# Fitting an antibody Fv to a bacterial NUDIX hydrolase

The surface this antibody covers on a bacterial NUDIX hydrolase lies mostly near the enzyme's C terminus, where a strand leads into a short helix, a loop and another helix. A strand and loop from earlier in the chain complete the patch.

Target sequence: MSIPLQTLRDLQSPFYRVGVKAMVFDDVRRLLVIYGKRGFPELPGGGWEHGETLEACLQRELQEEIGVRAKTISPIRFTFQAQTIRGWYALRLVVEVQLESLDFTFGDGMTAAKFVTKEEFLRLSYDDPADAAITACAEQIWN

Starting Fv: VH: EVQLQQSGPELVKPGASVKISCKASGYIFLYFTMNWVKQSHGKSLEWIGNIMPRNGVTSYNQKFKGKATLTVDKSSTTAYMELRSLTSEDSAVYYCTRALAVPIDLDYWGQGTTLTVSS VL: DIVMTQSHKFMSTSVGDRVSITCKASQDIRNFLAWYQQKPGQSPKLLIYSASIRFTGVPDRFTGSGSGTDFTFTISSVQAEDLAVYYCQQYFSEPLTFGGGTKLEIK

Co-folded model of the target and the binder:
């Protein structure tokens, strides 16, 4: 049984919402980004729910957001922290993923997907500090 | 309220340079890419290039490489476009416009700066 | 460069009519397409993005459809204030490119 949301907000010492994000590259090392209805980019993925493995979380998020499954999922490549626009602290775990298909079916508020170069990625606009924080990881993404 | 306020009209001679300003307000300047667009009289719109204020990274339409230089001043939340070696073909209305994040759609536009190049 | 073609430079219509403006891309741009309205003496204003999603505050009479290479912008019941030039624009790849515009005239 999960702890009520109000109780979680009262935790004394650092509380981080954990999420898993996927780096999906094409054959020329462009990175997949996806877009919600507000038009801002993010990496595929989302919140890691209690009782899930990392792989289960990622497969669920990929199915929900873009209607595809991961063929391979790497170990965690790196992590980063950010504060969301709502004020919550987030820890993002970043993995590299090969998808089974690029024939996307968008859901969960997603409307589009695009492969971007490093230079394009560095010029993406954001409306949430947590999503903007990933741009500081460009060297870790394209290393 | 998002506003992009451009500098006023310019009348210049061929061969000169001009620097057009675009003052942004009503949003977090560092989060949104600023684009510049040319509209020649009676013609369609041409994308010149863009700049991300957070890191200064630019991209230019090949047609405008060497012609346009894009910069920002973070402290004044102002974007600039310098046009050099002006000819009559540079006479146009120039817009700054904010990119909504990728997809890059241009959601707020400045009022335009009319540039006239004549001898 | 991706060429965006609007085959009609002018379209004439009456208040209350349904009008559709087409735009063709020279290659597959998925749904990375926007529509802008430019009224006389004004800067362009975003109406539609992602081919079909209305920007905030845009009336329901404006709709967009299509994907790939063929796109349509529709005004379901034209109002007098819809007199403008309408531009499509792709943002699939740089350089960003615009169609030539379609001027909507009200009889």
């Amino acid at each position: 049984m999960s702890i009520p949301l109000q109780t979680l907000r009262d935790l004394q010492s650092p509380f981080y919402r954990v999420g898993v994000k996927a780096m999906v590259f094409d054959d020329v090392r462009r990175l997949l980004v996806i877009y919600g209805k507000r038009g801002f980019p993010e990496l595929p993925g989302g919140g890691w729910e209690h009782g899930e493995t990392l792989e289960a979380c990622l497969q669920r998020e990929l199915q929900e957001e873009i209607g595809v499954r991961a063929k391979t999922i790497s170990p965690i490549r790196f992590t980063f922290q950010a504060q969301t626009i709502r004020g919550w602290y987030a820890l993002r775990l970043v993995v590299e993923v090969q998808l089974e298909s690029l024939d996307f079916t968008f859901g969960d508020g997603m409307t589009a997907a695009k492969f971007v170069t490093k230079e394009e990625f560095l010029r993406l606009s954001y409306d949430d500090p947590a999503d903007a924080a990933i741009t500081a990881c460009a060297e870790q993404i394209w290393n | 309220e998002v506003q992009l306020q451009q500098s006023g009209p310019e009348l210049v001679k061929p061969g000169a340079s001009v620097k057009i300003s675009c003052k942004a307000s009503g949003y977090i300047f560092l989060y949104f890419t600023m684009n510049w667009v040319k509209q020649s009289h009676g013609k369609s719109l041409e994308w010149i290039g863009n700049i991300m204020p957070r890191n200064g990274v630019t991209s230019y339409n090949q047609k405008f490489k060497g012609k346009a230089t894009l910069t920002v001043d973070k402290s004044s939340t102002t974007a600039y476009m310098e046009l050099r070696s002006l000819t009559s073909e540079d006479s146009a209305v120039y817009y700054c416009t904010r990119a909504l994040a990728v997809p890059i759609d241009l959601d707020y536009w400045g009022q335009g700066t009319t540039l006239t190049v004549s001898s | 460069d991706i060429v965006m073609t609007q085959s009609h430079k002018f379209m004439s219509t009456s208040v209350g009519d349904r009008v559709s403006i087409t735009c063709k891309a020279s290659q597959d741009i998925r749904n990375f397409l926007a529509w802008y309205q430019q009224k006389p003496g004004q800067s362009p204003k975003l109406l539609i993005y992602s081919a079909s999603i209305r920007f905030t505050g845009v009336p329901d009479r404006f709709t967009g459809s299509g994907s790939g290479t063929d796109f349509t912008f529709t005004i379901s019941s034209v109002q007098a204030e819809d007199l403008a030039v309408y531009y499509c624009q792709q943002y699939f790849s740089e350089p960003l490119t615009f169609g030539g515009g379609t001027k909507l005239e009200i009889k």

HC and LC mark the binder's heavy and light chains, each numbered sequentially rather than by an antibody scheme; residues without a chain label belong to the target. Every structure here, and every gain or loss in binding, comes from computation rather than measurement.

At the start, CDR-H1 and CDR-H2 gather around the target's L122 to Y126 stretch, CDR-H3 lies against Y35 and F40, and the light chain covers T111 to K114. Each step modifies the running best and is compared with it.

## 1. HC R54->K

With HC R54->K in CDR-H2, the Fv is expected to be a much weaker binder. The arginine hydrogen-bonds to T135 on a target helix, whereas the lysine variant has no reliable placement. Lysine keeps the charge, so arginine's reach and broad hydrogen-bonding head probably matter.

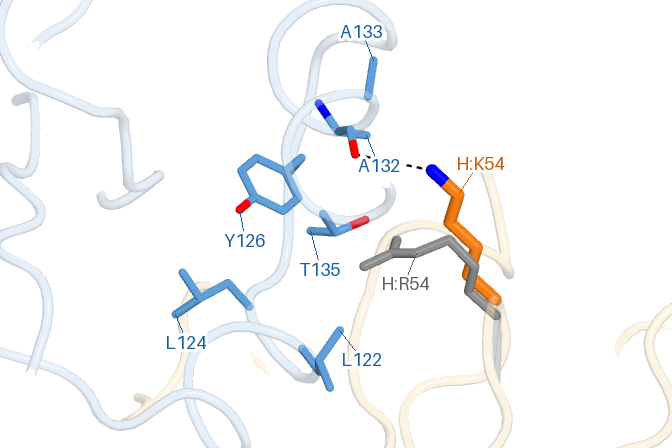
HC R54->K near L124, Y126 and T135, with the old side chain gray, the new one orange and target residues blue. In every panel, a dashed line is a polar contact in that particular model; the text follows the consensus of the predictions, so the two can differ.

## 2. HC N50->W, V57->Y and L100->H

Combining HC N50->W, V57->Y and L100->H gives a predicted much weaker binder. HC N50 hydrogen-bonds to R123, HC V57 rests against that arginine, and HC L100 meets F40. The new rings may crowd R123, but the variant's position is too uncertain to tell.

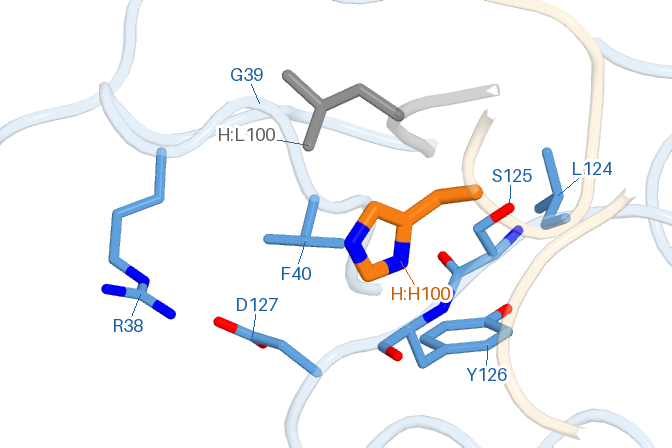
HC L100->H near F40 and S125, with the variant overlaid on the earlier design's pose.

## 3. HC R54->Y, N55->D and P103->K

A much weaker binder is expected from HC R54->Y, N55->D and P103->K. These replacements put at risk, respectively, the hydrogen bond to T135, the bond to the L122 backbone and the packing against Y35. No dependable complex emerges, and their effects cannot be separated here.

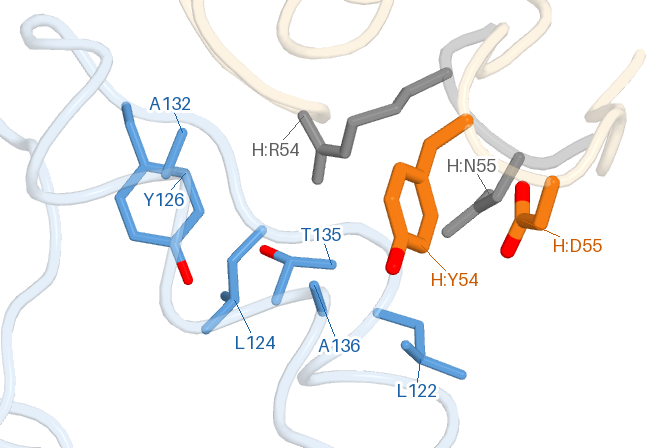
HC R54->Y and N55->D beside L122, Y126 and T135.

## 4. HC R54->Y

On its own, HC R54->Y is expected to make a much weaker binder. It too lacks a clear pose, so this replacement could suffice to explain step 3. Neither lysine nor tyrosine stands in for arginine, suggesting that the approach to T135 suits a long side chain ending in a guanidinium group.

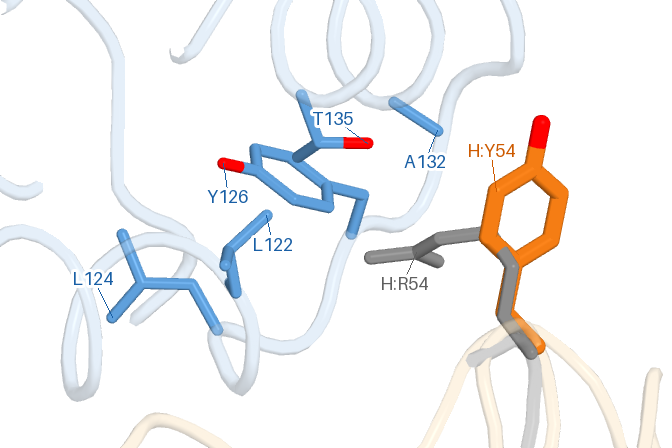
HC R54->Y with L124, A132 and T135.

## 5. HC F32->N, T33->A and L100->F

The variant carrying HC F32->N, T33->A and L100->F is expected to be a weaker binder. HC F32 and HC L100 both lie against F40, while HC T33 hydrogen-bonds to the R123 backbone. Alanine has no hydroxyl for that bond, a plausible cost, although the new contacts remain unresolved.

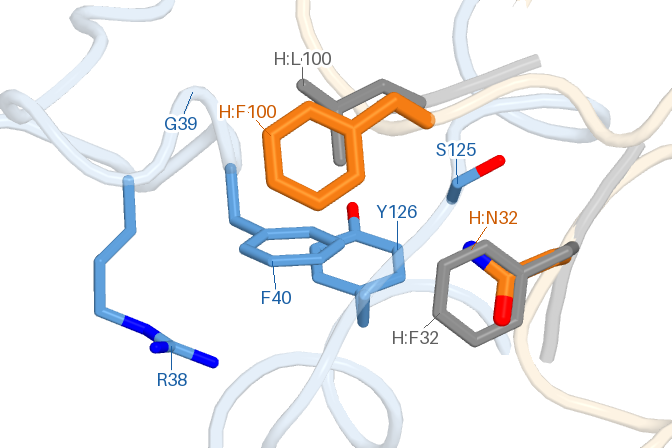
HC L100->F and F32->N around F40, S125 and Y126.

## 6. HC M52->L, V102->S and P103->F

Together, HC M52->L, V102->S and P103->F are predicted to weaken binding sharply. HC M52 leans on R123, HC V102 on Y35 and L124, and HC P103 on Y35. Losing valine's nonpolar surface and proline's rigidity could unsettle CDR-H3, but there is no trustworthy pose to check.

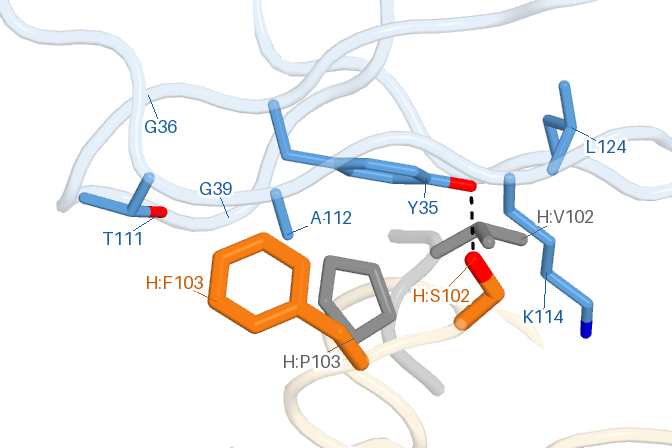
HC V102->S and P103->F near Y35, K114 and L124.

## 7. HC L100->I, HC A101->L and LC Y49->E

HC L100->I, HC A101->L and LC Y49->E yield what is expected to be a much weaker binder. Both original heavy-chain residues touch F40, and the framework residue LC Y49 hydrogen-bonds to the K37 backbone. The variant cannot be placed reliably; leucine may be too bulky for alanine's space, and glutamate cannot donate a hydrogen bond as tyrosine can.

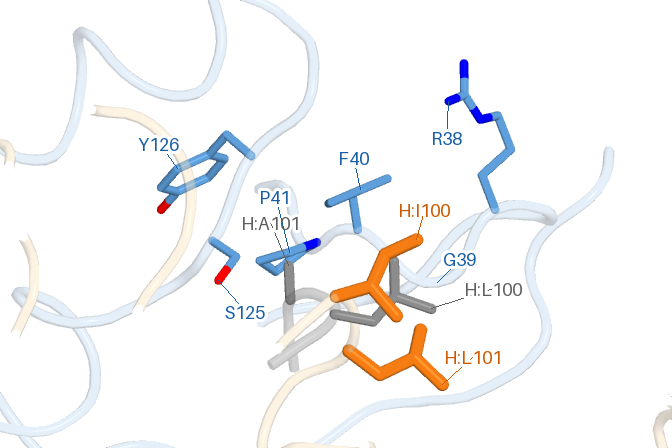
HC A101->L and L100->I beside F40, P41 and S125.

## 8. HC S59->G

With HC S59->G in CDR-H2, the design is expected to be a stronger binder. Serine sits against R123 and glycine only grazes it, while nearby HC V57 gains contact with L122. Removing the side chain may let the loop settle better against the helix. This replacement is carried forward in the new running best.

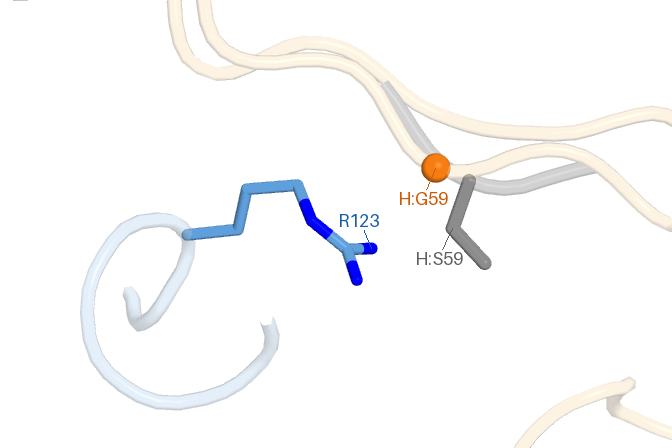
HC S59->G next to R123.

## 9. HC V57->L, HC P103->F and LC E94->D

Adding HC V57->L, HC P103->F and LC E94->D is expected to produce a much weaker binder. In the running best, HC V57 fits against L122 and R123, HC P103 meets Y35, and LC E94 forms a salt bridge with R123. The shorter aspartate might not reach, though no clear pose confirms this. HC P103->F also appears in step 6, but is never tested alone.

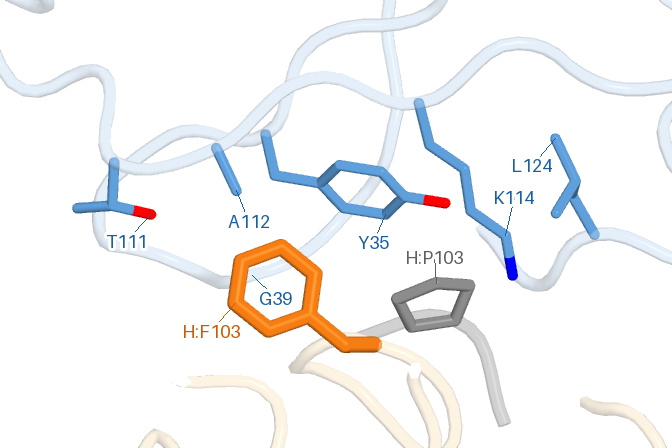
HC P103->F near Y35, K114 and L124.

## 10. HC A101->N, HC V102->D and LC S93->R

A stronger binder is expected from HC A101->N, HC V102->D and LC S93->R. Beforehand, HC A101 touches F40, and HC V102, in the running best's pose, packs against G39 and shares a backbone hydrogen bond with it. Afterwards, HC N101 has no persistent partner and HC D102 merely brushes Y35, G39 and S125.

In CDR-L3, LC R93 reaches R30, despite their like charges, where serine made no lasting contact, and LC F92 gains packing on K114. These contacts do not readily explain the gain. All three replacements join the running best.

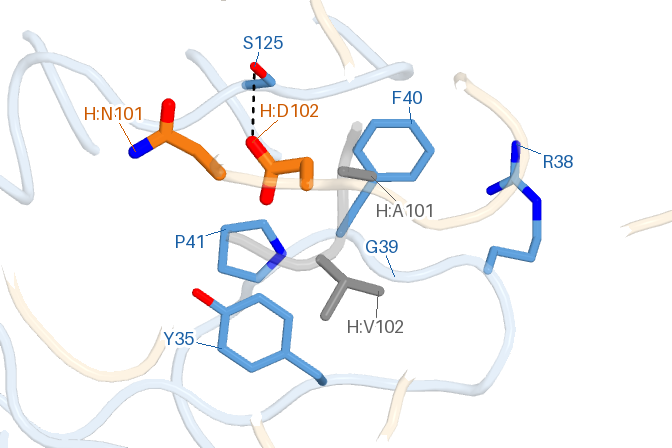
HC V102->D and A101->N with Y35, G39, F40 and S125.

## 11. HC Y31->H, LC F32->Y and LC Y91->E

Predicted binding falls steeply with HC Y31->H, LC F32->Y and LC Y91->E. HC Y31 lies on D127 and P129, LC F32 covers Y35 and A112 to K114, and the LC Y91 backbone hydrogen-bonds to K114. Each replacement adds polarity at an aromatic position, which may spoil packing, but the resulting arrangement is uncertain.

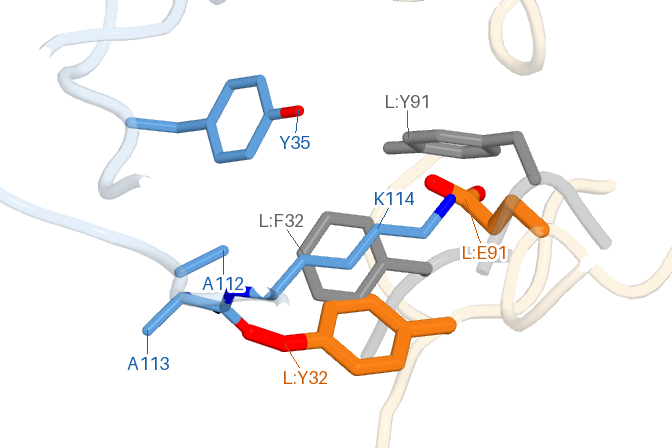
LC F32->Y and Y91->E beside Y35, A112, A113 and K114.

## 12. HC T33->K, HC I104->T and LC E94->Y

The Fv with HC T33->K, HC I104->T and LC E94->Y is expected to be a much weaker binder. HC T33 hydrogen-bonds to S125 and the R123 backbone, LC E94 pairs with R123's charge, and HC I104 only skims R38. Introducing lysine near R123 while removing its acidic partner looks unfavorable, although no convincing complex is available to inspect.

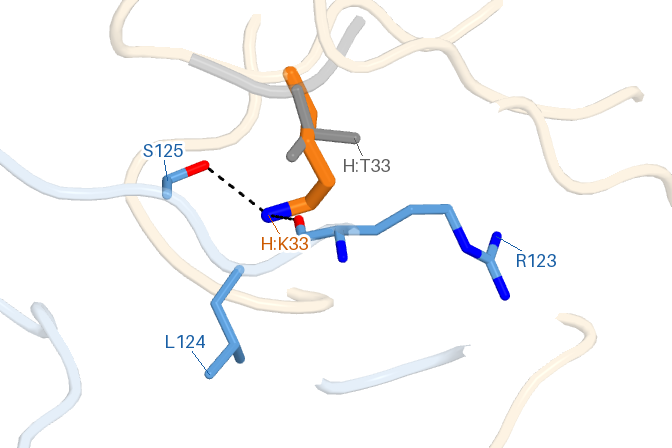
HC T33->K against R123, L124 and S125.

## 13. HC R54->Q, N55->D and D105->H

HC R54->Q, N55->D and D105->H are expected to leave a much weaker binder. HC R54 now bonds to the L124 backbone as well as T135, and HC N55 to the L122 backbone; HC D105 hardly reaches R38. The new contacts are undetermined, but glutamine is shorter than arginine and aspartate lacks asparagine's donor group, so CDR-H2 may lose its hold.

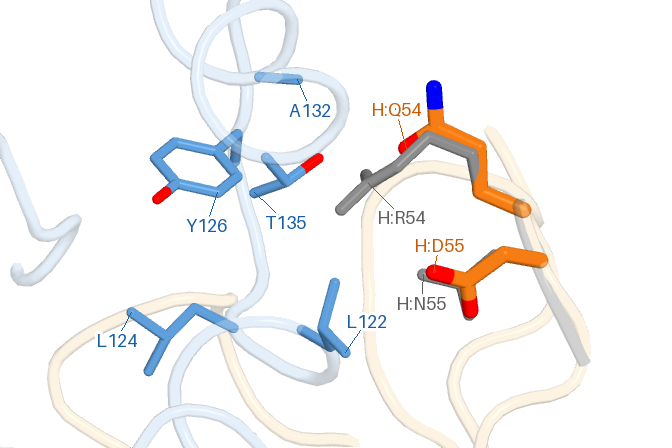
HC R54->Q and N55->D near L122, L124 and T135, with the variant superimposed on the earlier design's pose.

## 14. HC F32->H, HC T33->S and LC L96->G

The Fv with HC F32->H, HC T33->S and LC L96->G is expected to be a much stronger binder. Where phenylalanine touched F40 and D127, HC H32 lies along S125 to D127 and hydrogen-bonds to D127 and the Y126 backbone. HC S33 retains a hydroxyl, the bond to the R123 backbone and its own backbone bond to S125. Neither LC L96 nor LC G96 steadily touches the target.

Elsewhere, HC I28 gains contact with P129, HC Y31 trades D127 for A132, and HC N101 meets P41. A ring that both packs and hydrogen-bonds seems well suited to this polar loop, but no variant isolates its contribution. All three replacements are carried forward.

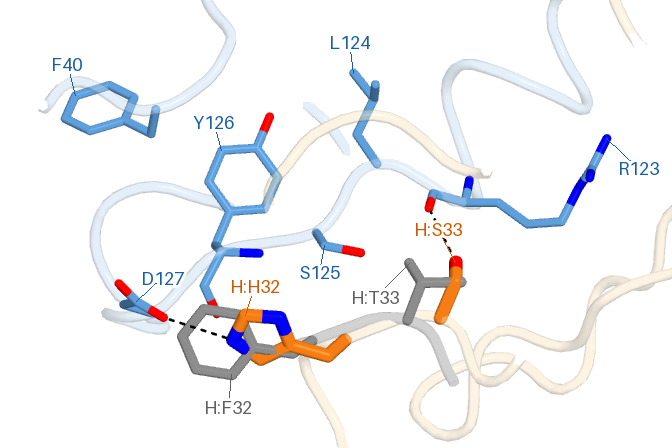
HC F32->H and T33->S with F40 and the R123 to D127 stretch.

## 15. HC N101->D, LC F92->H and LC E94->Y

A much weaker binder is expected after HC N101->D, LC F92->H and LC E94->Y. HC N101 touches P41 and hydrogen-bonds to the S125 backbone; aspartate loses these contacts and lies against G39 and F40. LC H92 keeps the packing on K114 and adds a backbone hydrogen bond. LC Y94 rests on E120 and R123 but gives up the salt bridge.

HC H32 also lets go of Y126, and HC I28 of P129. The lost polar contacts probably outweigh the new packing.

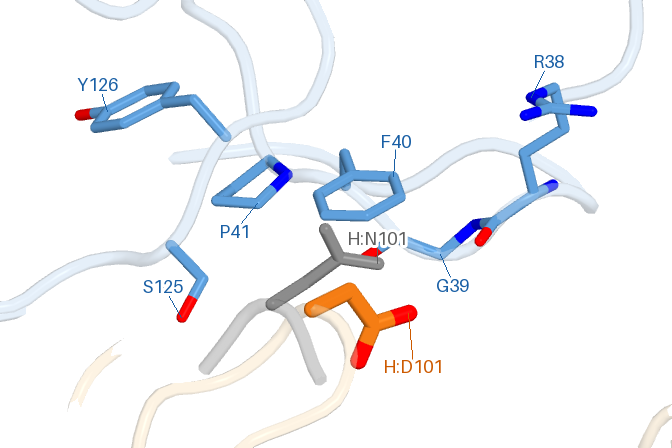
HC N101->D among G39, F40, P41 and S125.

## 16. HC Y31->R

The single CDR-H1 replacement HC Y31->R is expected to give a weaker binder. The backbone hydrogen bond with Y126 survives, but arginine lies against Y126, leaving tyrosine's seat on P129 and A132. HC I28 loses P129 and HC H32 loses its bond to Y126. New contacts elsewhere with F40 and Y126 apparently do not compensate.

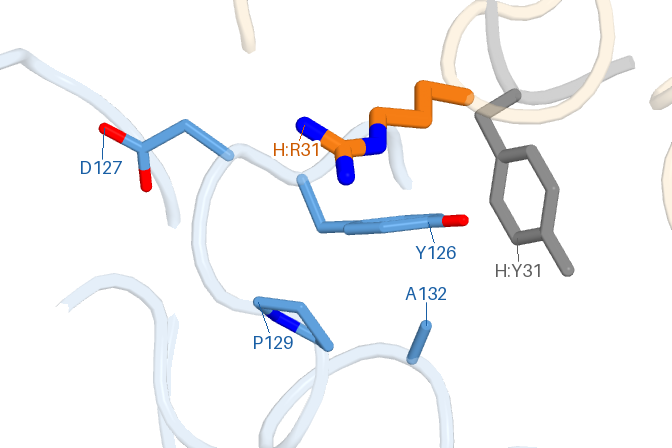
HC Y31->R near Y126, D127, P129 and A132.

## 17. HC Y31->Q

With HC Y31->Q, the expectation is a much weaker binder. Glutamine keeps the backbone bond but packs against Y126 and D127 instead of P129 and A132. Again HC I28 parts from P129 and HC H32 from Y126. Both replacements at this position suggest that tyrosine's ring, resting on small nonpolar helix residues, helps align CDR-H1.

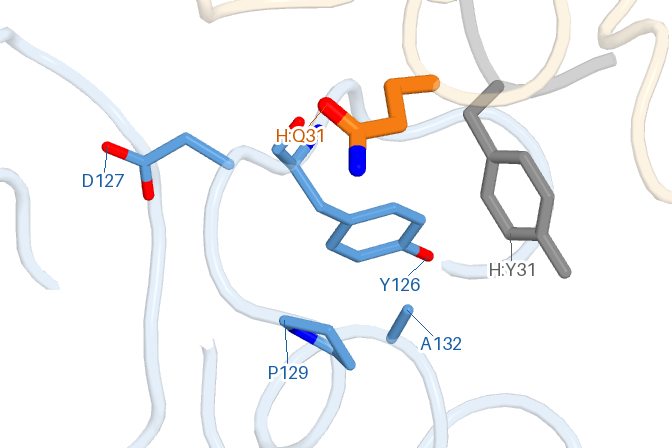
HC Y31->Q near Y126, D127, P129 and A132.

## The resulting design and what the target favors

The overall best comes from step 14 and is expected to be a much stronger binder than the start, with a confidently modelled interface. It carries HC F32->H, T33->S, S59->G, A101->N and V102->D, plus LC S93->R and L96->G.

Final Fv: VH: EVQLQQSGPELVKPGASVKISCKASGYIFLYHSMNWVKQSHGKSLEWIGNIMPRNGVTGYNQKFKGKATLTVDKSSTTAYMELRSLTSEDSAVYYCTRALNDPIDLDYWGQGTTLTVSS VL: DIVMTQSHKFMSTSVGDRVSITCKASQDIRNFLAWYQQKPGQSPKLLIYSASIRFTGVPDRFTGSGSGTDFTFTISSVQAEDLAVYYCQQYFREPGTFGGGTKLEIK

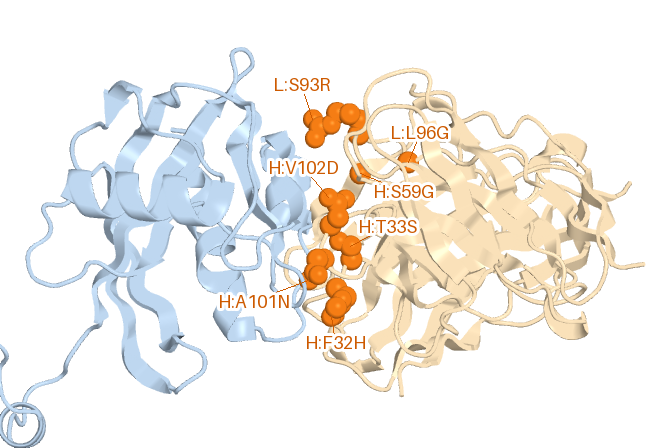
The whole final complex, with the target pale blue, the binder pale orange and side chains that differ from the start as orange spheres.

The predictions favor a binder that hydrogen-bonds along the exposed backbone from L122 to Y126. That points to histidine at HC 32, a small hydroxyl side chain at HC 33, arginine at HC 54, which also reaches T135, and asparagine at HC 55 and HC 101. Tyrosine at HC 31 covers P129 and A132. Around R123, they favor HC N50, HC M52, HC V57 and the charge of LC E94, with glycine at HC 59.

Across the strands, the modelled interface uses the aromatic LC F32 and LC F92 against K114. In the final complex HC D102 also bonds to Y35 and pairs with K114, while LC R93 pairs with E120, interactions absent when those residues first appear.

Single replacements support the choices at HC 31, HC 54 and HC 59; the others rest on contacts and grouped changes. The predictions argue against replacing HC Y31 or HC R54 and, more tentatively, against crowding R123, removing its acidic partner, or putting aspartate where asparagine bonds to the target's backbone.